# Antibody variants against a JAB domain-containing protein

The target, a JAB domain-containing protein from Candidatus Altarchaeota: MRIKRNVLEFILGVSRKTYPKEFIGLLRGGPEIIEEVLLIPGSLFGENFATIRLDTKPIDPSIIGSVHSHPGNSLTPSKADLRFFNKTGFIHLILKYPYKDIKDVAAYDNMGNRLELIVEE

The starting antibody Fv: VH: EVQLVQSGAEVKKPGASVKVSCKASGYTSKYIYMHWVRQAPGQGLEWIGGINPVLRTPFYRRKFQGRVTMTADTSTSTVYMELSSLRSEDTAVYYCARVYGGGNPFDYWGQGTLVTVSS VL: DVQVTQSPSSLSASVGDRVTITCRSSESLEDDFGDNGLSWYLHKPGKAPQLLIYEASNRYSGVPDRFSGSGSGTDFTLTISSLQPEDFATYYCQQNFVRDFTFGQGTKVEIK

The target's site combines positively charged helical residues (Lys79, Arg83, Lys87), hydrophobic side chains (Phe49, Leu54, Phe90) and a loop around Met111. Numbering is sequential along each chain, and antibody residues are marked heavy-chain or light-chain.

Every structure and binding verdict here comes from computation, not measurement. Each variant is built on and compared with the running best, initially the starting design.

## 1. Heavy-chain Tyr33

Q: Heavy-chain Tyr33 rests against target Asn110 and Met111. Would threonine in its place make predicted binding worse or better?

A: Far worse, and the swap is dropped. No reliable pose emerges, but threonine is probably too short to cover this loop as the ring does.

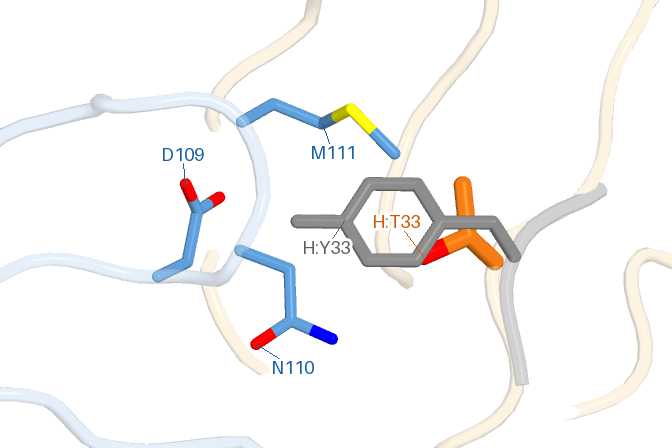
Threonine (orange) in place of heavy-chain Tyr33 (gray), overlaid on the earlier pose, with target Asp109, Asn110 and Met111 (blue). The close-ups each come from a single predicted structure, whose polar contacts are dashed; the text follows the consensus of the predictions, so the two can differ.

## 2. Heavy-chain Gly103

Q: Heavy-chain Gly103 grazes target Asn86. Is lysine in its place bad news for binding?

A: Yes, predicted binding suffers badly, so glycine stays. The complex cannot be modelled confidently. A positive charge may be unwelcome beside the target's basic helix.

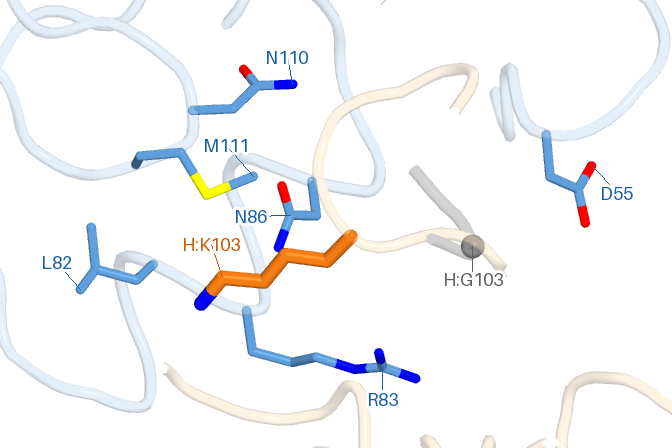
Lysine in place of heavy-chain Gly103, overlaid on the earlier pose, with target Leu82, Arg83, Asn86 and Met111.

## 3. Light-chain Phe97

Q: Light-chain Phe97 lies against target Arg83. Is leucine in its place a gain, a loss or neutral for binding?

A: A large predicted loss, so phenylalanine stays. There is no trustworthy pose to inspect, but a flat ring may suit arginine's planar charged group better than branched leucine does.

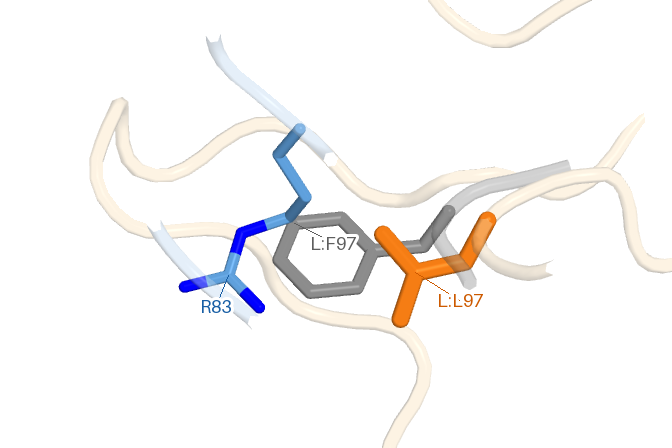
Leucine in place of light-chain Phe97, with target Arg83.

## 4. Light-chain Phe33

Q: Light-chain Phe33 nestles among target Phe45, Phe49, Phe84 and Lys87. Would histidine in its place weaken or strengthen binding?

A: Predicted binding is far weaker, and the swap is discarded. The antibody's placement becomes uncertain. Histidine is aromatic, but probably too small and polar for this phenylalanine cluster.

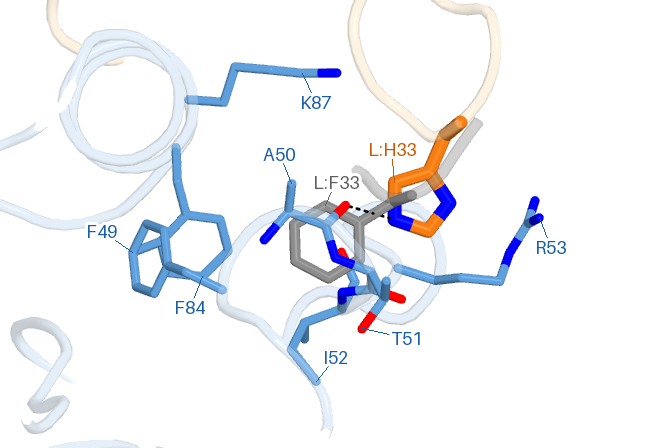
Histidine in place of light-chain Phe33, with target Phe49, Phe84 and Lys87.

## 5. Heavy-chain Tyr100

Q: Heavy-chain Tyr100 skims target Leu54, Asp55, Thr56 and Pro58. Is arginine in its place bad news for binding?

A: No, the prediction is about neutral, and tyrosine stays. Arginine hydrogen-bonds to target Thr56's backbone and leans on target Lys57, while light-chain Val98 loses contact with target Lys79. These changes may cancel out.

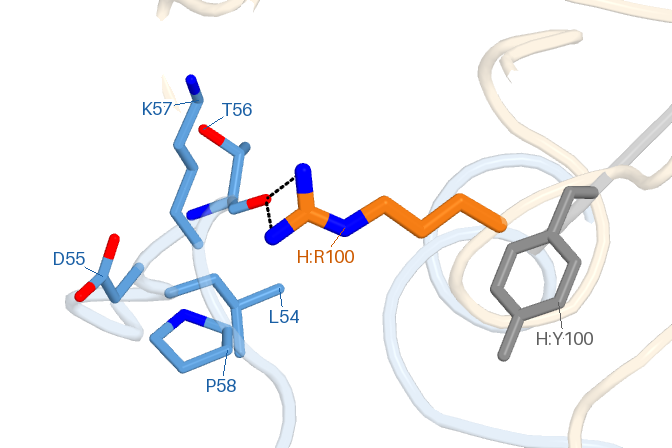
Arginine in place of heavy-chain Tyr100, with target Leu54 through Pro58.

## 6. Heavy-chain Tyr31 and light-chain Phe97

Q: Heavy-chain Tyr31 touches target Leu54, Gly89 and Phe90 and hydrogen-bonds to target Ile63's backbone; light-chain Phe97 meets target Arg83. With aspartate in place of the tyrosine and arginine in place of the phenylalanine, is this variant a gain, a loss or neutral?

A: A large loss in predicted binding, so neither swap is kept. No dependable pose results. The new arginine might repel target Arg83, but neither swap can be singled out.

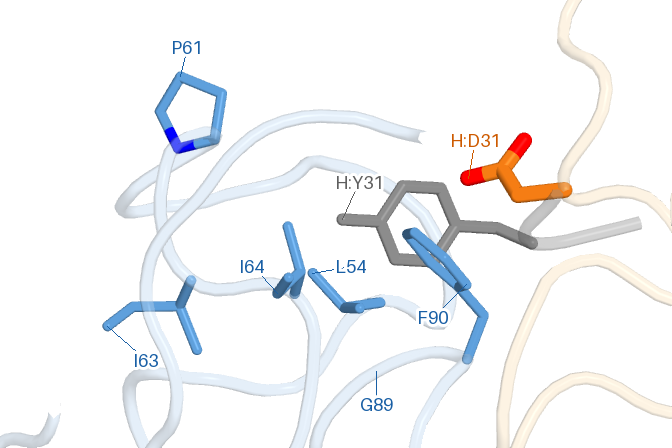
Aspartate in place of heavy-chain Tyr31, overlaid on the earlier pose, with target Leu54, Ile63, Gly89 and Phe90.

## 7. Heavy-chain Tyr31

Q: Heavy-chain Tyr31 contacts target Leu54, Ile63, Gly89 and Phe90. Would glutamate in its place make predicted binding worse or better?

A: Better, and this becomes the running best. Glutamate stays against target Gly89 and Phe90 but gives up the other contacts, while heavy-chain Gly101's backbone gains a hydrogen bond to target Asn110. Removing the ring may let neighbouring loops settle, though the contacts do not fully explain the gain.

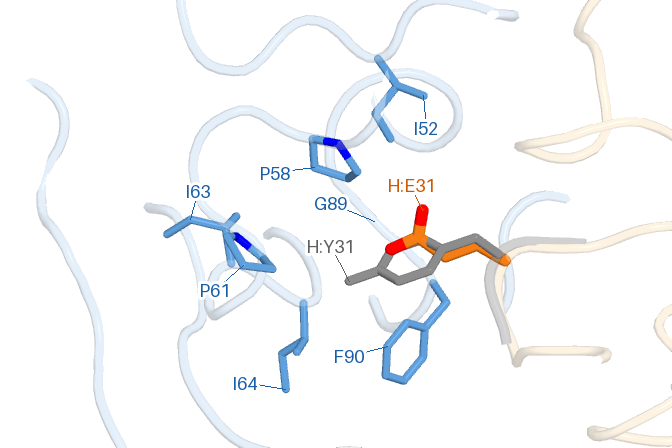
Glutamate in place of heavy-chain Tyr31, with target Ile63, Gly89 and Phe90.

## 8. Light-chain Tyr60

Q: Light-chain Tyr60 presses against target Leu54. Is aspartate in its place bad news for binding?

A: Yes, modelled binding suffers, so tyrosine stays. Aspartate finds no lasting contact and the pose shifts: light-chain Arg99 reaches target Met111, but heavy-chain Lys30 loses its salt bridge to target Glu32. A short, charged side chain is probably a poor partner for leucine.

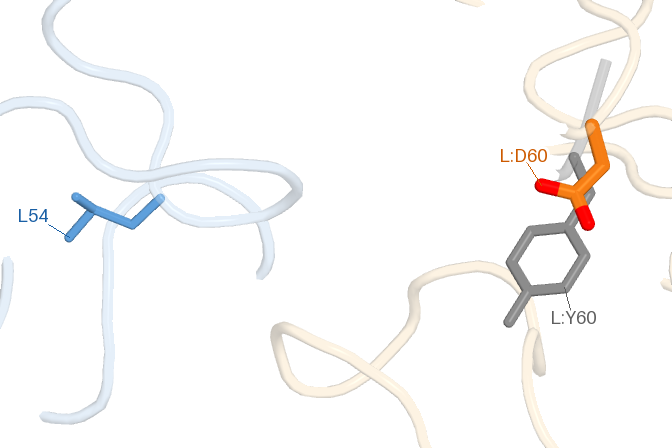
Aspartate in place of light-chain Tyr60, with target Leu54.

## 9. Heavy-chain Asn104

Q: Heavy-chain Asn104 only brushes target Asn86. Does glutamate in its place count as a gain, a loss or neutral?

A: A loss in predicted binding, and the swap is dropped. Glutamate lies against target Leu54, and holding a charge beside that hydrophobic side chain may cost more than the contact returns.

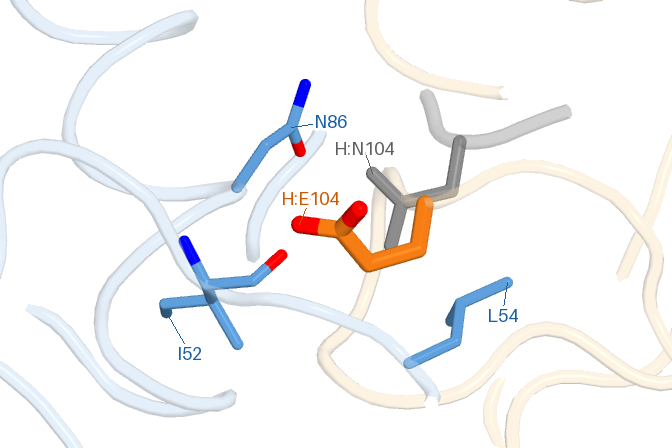
Glutamate in place of heavy-chain Asn104, with target Ile52, Leu54 and Asn86.

## 10. Light-chain Tyr54

Q: Light-chain Tyr54, a framework residue, touches target Leu54. Would leucine in place of this tyrosine make computed binding worse or better?

A: Worse, so the running best stands. The new leucine keeps that contact, but the pose moves. Heavy-chain Lys30 lets go of target Pro31, Glu32 and Phe90, while heavy-chain Tyr33 and Leu55 reach target Phe90 and heavy-chain Val54 meets target Pro31. The ring may help set the docking angle.

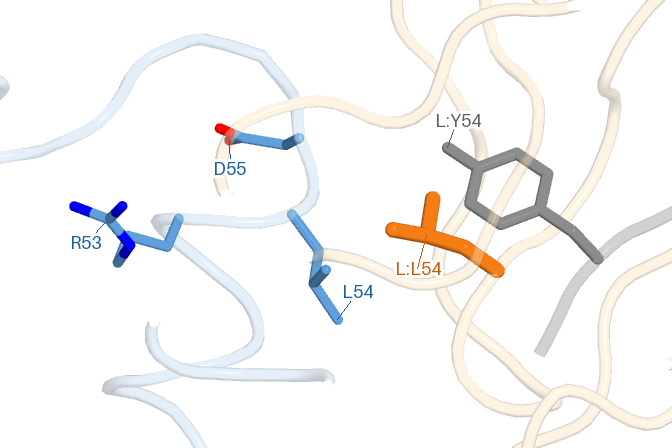
Leucine in place of light-chain Tyr54, with target Arg53, Leu54 and Asp55.

## 11. Light-chain Asp31

Q: Light-chain Asp31 forms salt bridges with target Arg83 and Lys87 and rests against the former. Is glutamate in its place bad news for binding?

A: Yes, predicted binding falls sharply, so aspartate stays. Glutamate pairs with target Lys87, as light-chain Glu55 now does, but abandons target Arg83. Light-chain Phe33 also loses target Phe84 and Lys87. Since the charge is unchanged, the extra length is the likely problem.

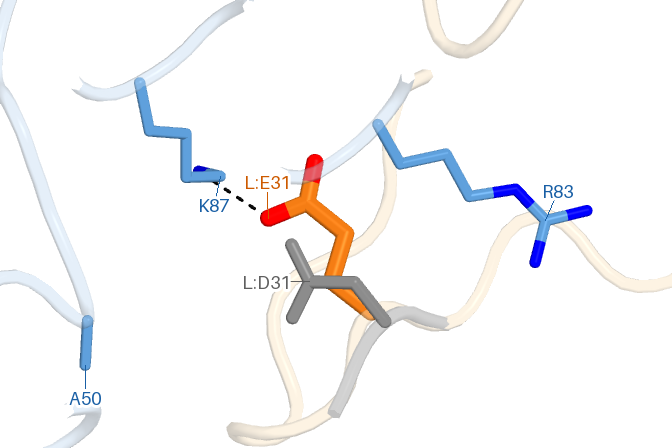
Glutamate in place of light-chain Asp31, with target Ala50, Arg83 and Lys87.

## 12. Heavy-chain Gly101 and Gly103

Q: Heavy-chain Gly101's backbone hydrogen-bonds to target Asn110, and heavy-chain Gly103 grazes target Asn86 and Met111. With arginine in place of the first and phenylalanine in place of the second, is this variant a gain, a loss or neutral?

A: A gain in predicted binding, and both swaps join the running best. Arginine keeps the backbone bond, lies along target Asn86 and Gly89, and hydrogen-bonds to the backbone of target Asn86 and Lys87. Phenylalanine covers target Leu82, Asn86 and Met111, its backbone bonding to that asparagine.

Elsewhere, heavy-chain Asn104 hydrogen-bonds to target Asn86, and light-chain Tyr54 engages target Arg53 and the backbone of target Leu54. Heavy-chain Glu31 loses target Gly89, and light-chain Glu27 loses its salt bridge to target Lys79. The pair probably fills unused space, with an uncharged ring suiting a spot that lysine does not, but neither swap can take sole credit.

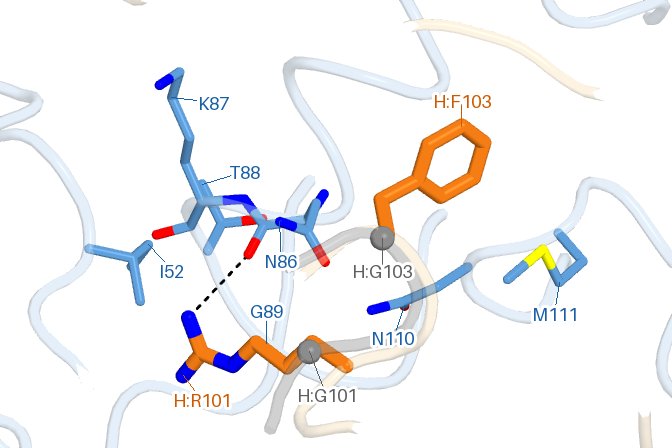
Arginine and phenylalanine in place of heavy-chain Gly101 and Gly103, with target Asn86, Lys87, Gly89, Asn110 and Met111.

## 13. Heavy-chain Gly102 and light-chain Arg99

Q: Heavy-chain Gly102 skims target Asn86 and Met111, and light-chain Arg99 leans on that methionine. Would tyrosine in place of the glycine, with histidine in place of the arginine, make predicted binding worse or better?

A: Far worse, and both are dropped. Tyrosine meets target Lys87, while histidine scarcely reaches target Met111. Heavy-chain Leu55 gains target Phe90 and light-chain Glu27 regains its salt bridge, but heavy-chain Lys30 loses target Pro31, Glu32 and Phe90. Crowding, poorer cover of the methionine, or both could be responsible.

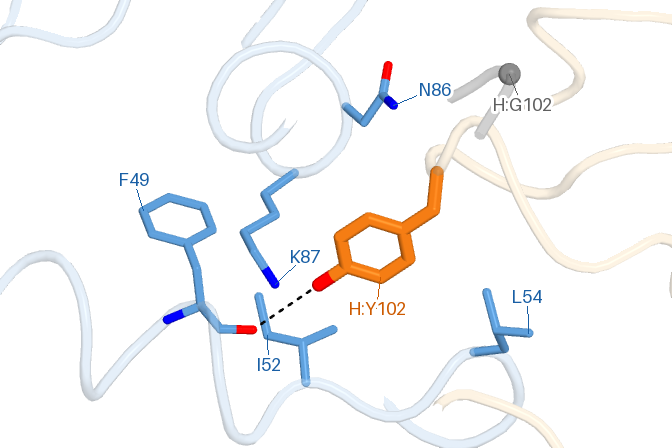
Tyrosine in place of heavy-chain Gly102, the old binder overlaid on the new pose, with target Asn86 and Lys87.

## 14. Heavy-chain Leu55

Q: Heavy-chain Leu55 now only brushes target Asp109 and Leu115. Is tyrosine in its place bad news for binding?

A: No, good news: predicted binding rises, and the swap is kept. Tyrosine settles against both residues and hydrogen-bonds to target Phe90's backbone. Its longer reach and hydroxyl probably bridge a gap that leucine leaves open.

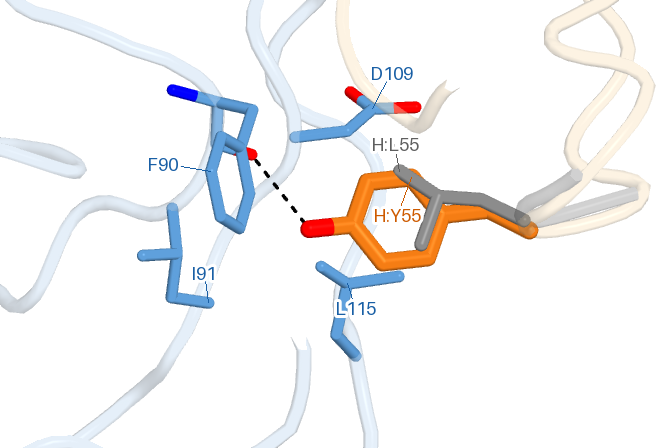
Tyrosine in place of heavy-chain Leu55, with target Phe90, Ile91, Asp109 and Leu115.

## What this target wants

The overall best design: VH: EVQLVQSGAEVKKPGASVKVSCKASGYTSKEIYMHWVRQAPGQGLEWIGGINPVYRTPFYRRKFQGRVTMTADTSTSTVYMELSSLRSEDTAVYYCARVYRGFNPFDYWGQGTLVTVSS VL: DVQVTQSPSSLSASVGDRVTITCRSSESLEDDFGDNGLSWYLHKPGKAPQLLIYEASNRYSGVPDRFSGSGSGTDFTLTISSLQPEDFATYYCQQNFVRDFTFGQGTKVEIK

It carries heavy-chain Glu31, Tyr55, Arg101 and Phe103. Its interface is confidently modelled, and its predicted binding is far better than the starting design's.

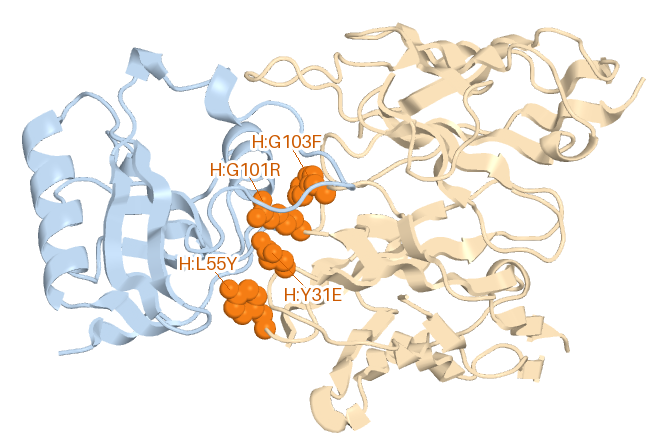
The final complex, with the target pale blue, the binder pale orange and side chains that differ from the start as orange spheres.

On the light chain, the predictions favor a short acid at position 31 for target Arg83 and Lys87, phenylalanine at 33 for the aromatic cluster and at 97 for target Arg83, and tyrosines at 54 and 60 against target Leu54.

On the heavy chain, they favor tyrosines at 33 and 55 along the target's Asp109–Leu115 stretch, glutamate over tyrosine at 31, and arginine at 101 together with phenylalanine at 103 around target Asn86. Position 100 accepts tyrosine or arginine.

They disfavor trading the favored rings for smaller side chains, lengthening light-chain Asp31, and placing lysine at heavy-chain 103 or glutamate at heavy-chain 104. They also argue against combining heavy-chain Tyr102 with light-chain His99. Even swaps that preserve charge or hydrophobic character can lower predicted binding here, so shape appears to matter as well as chemistry.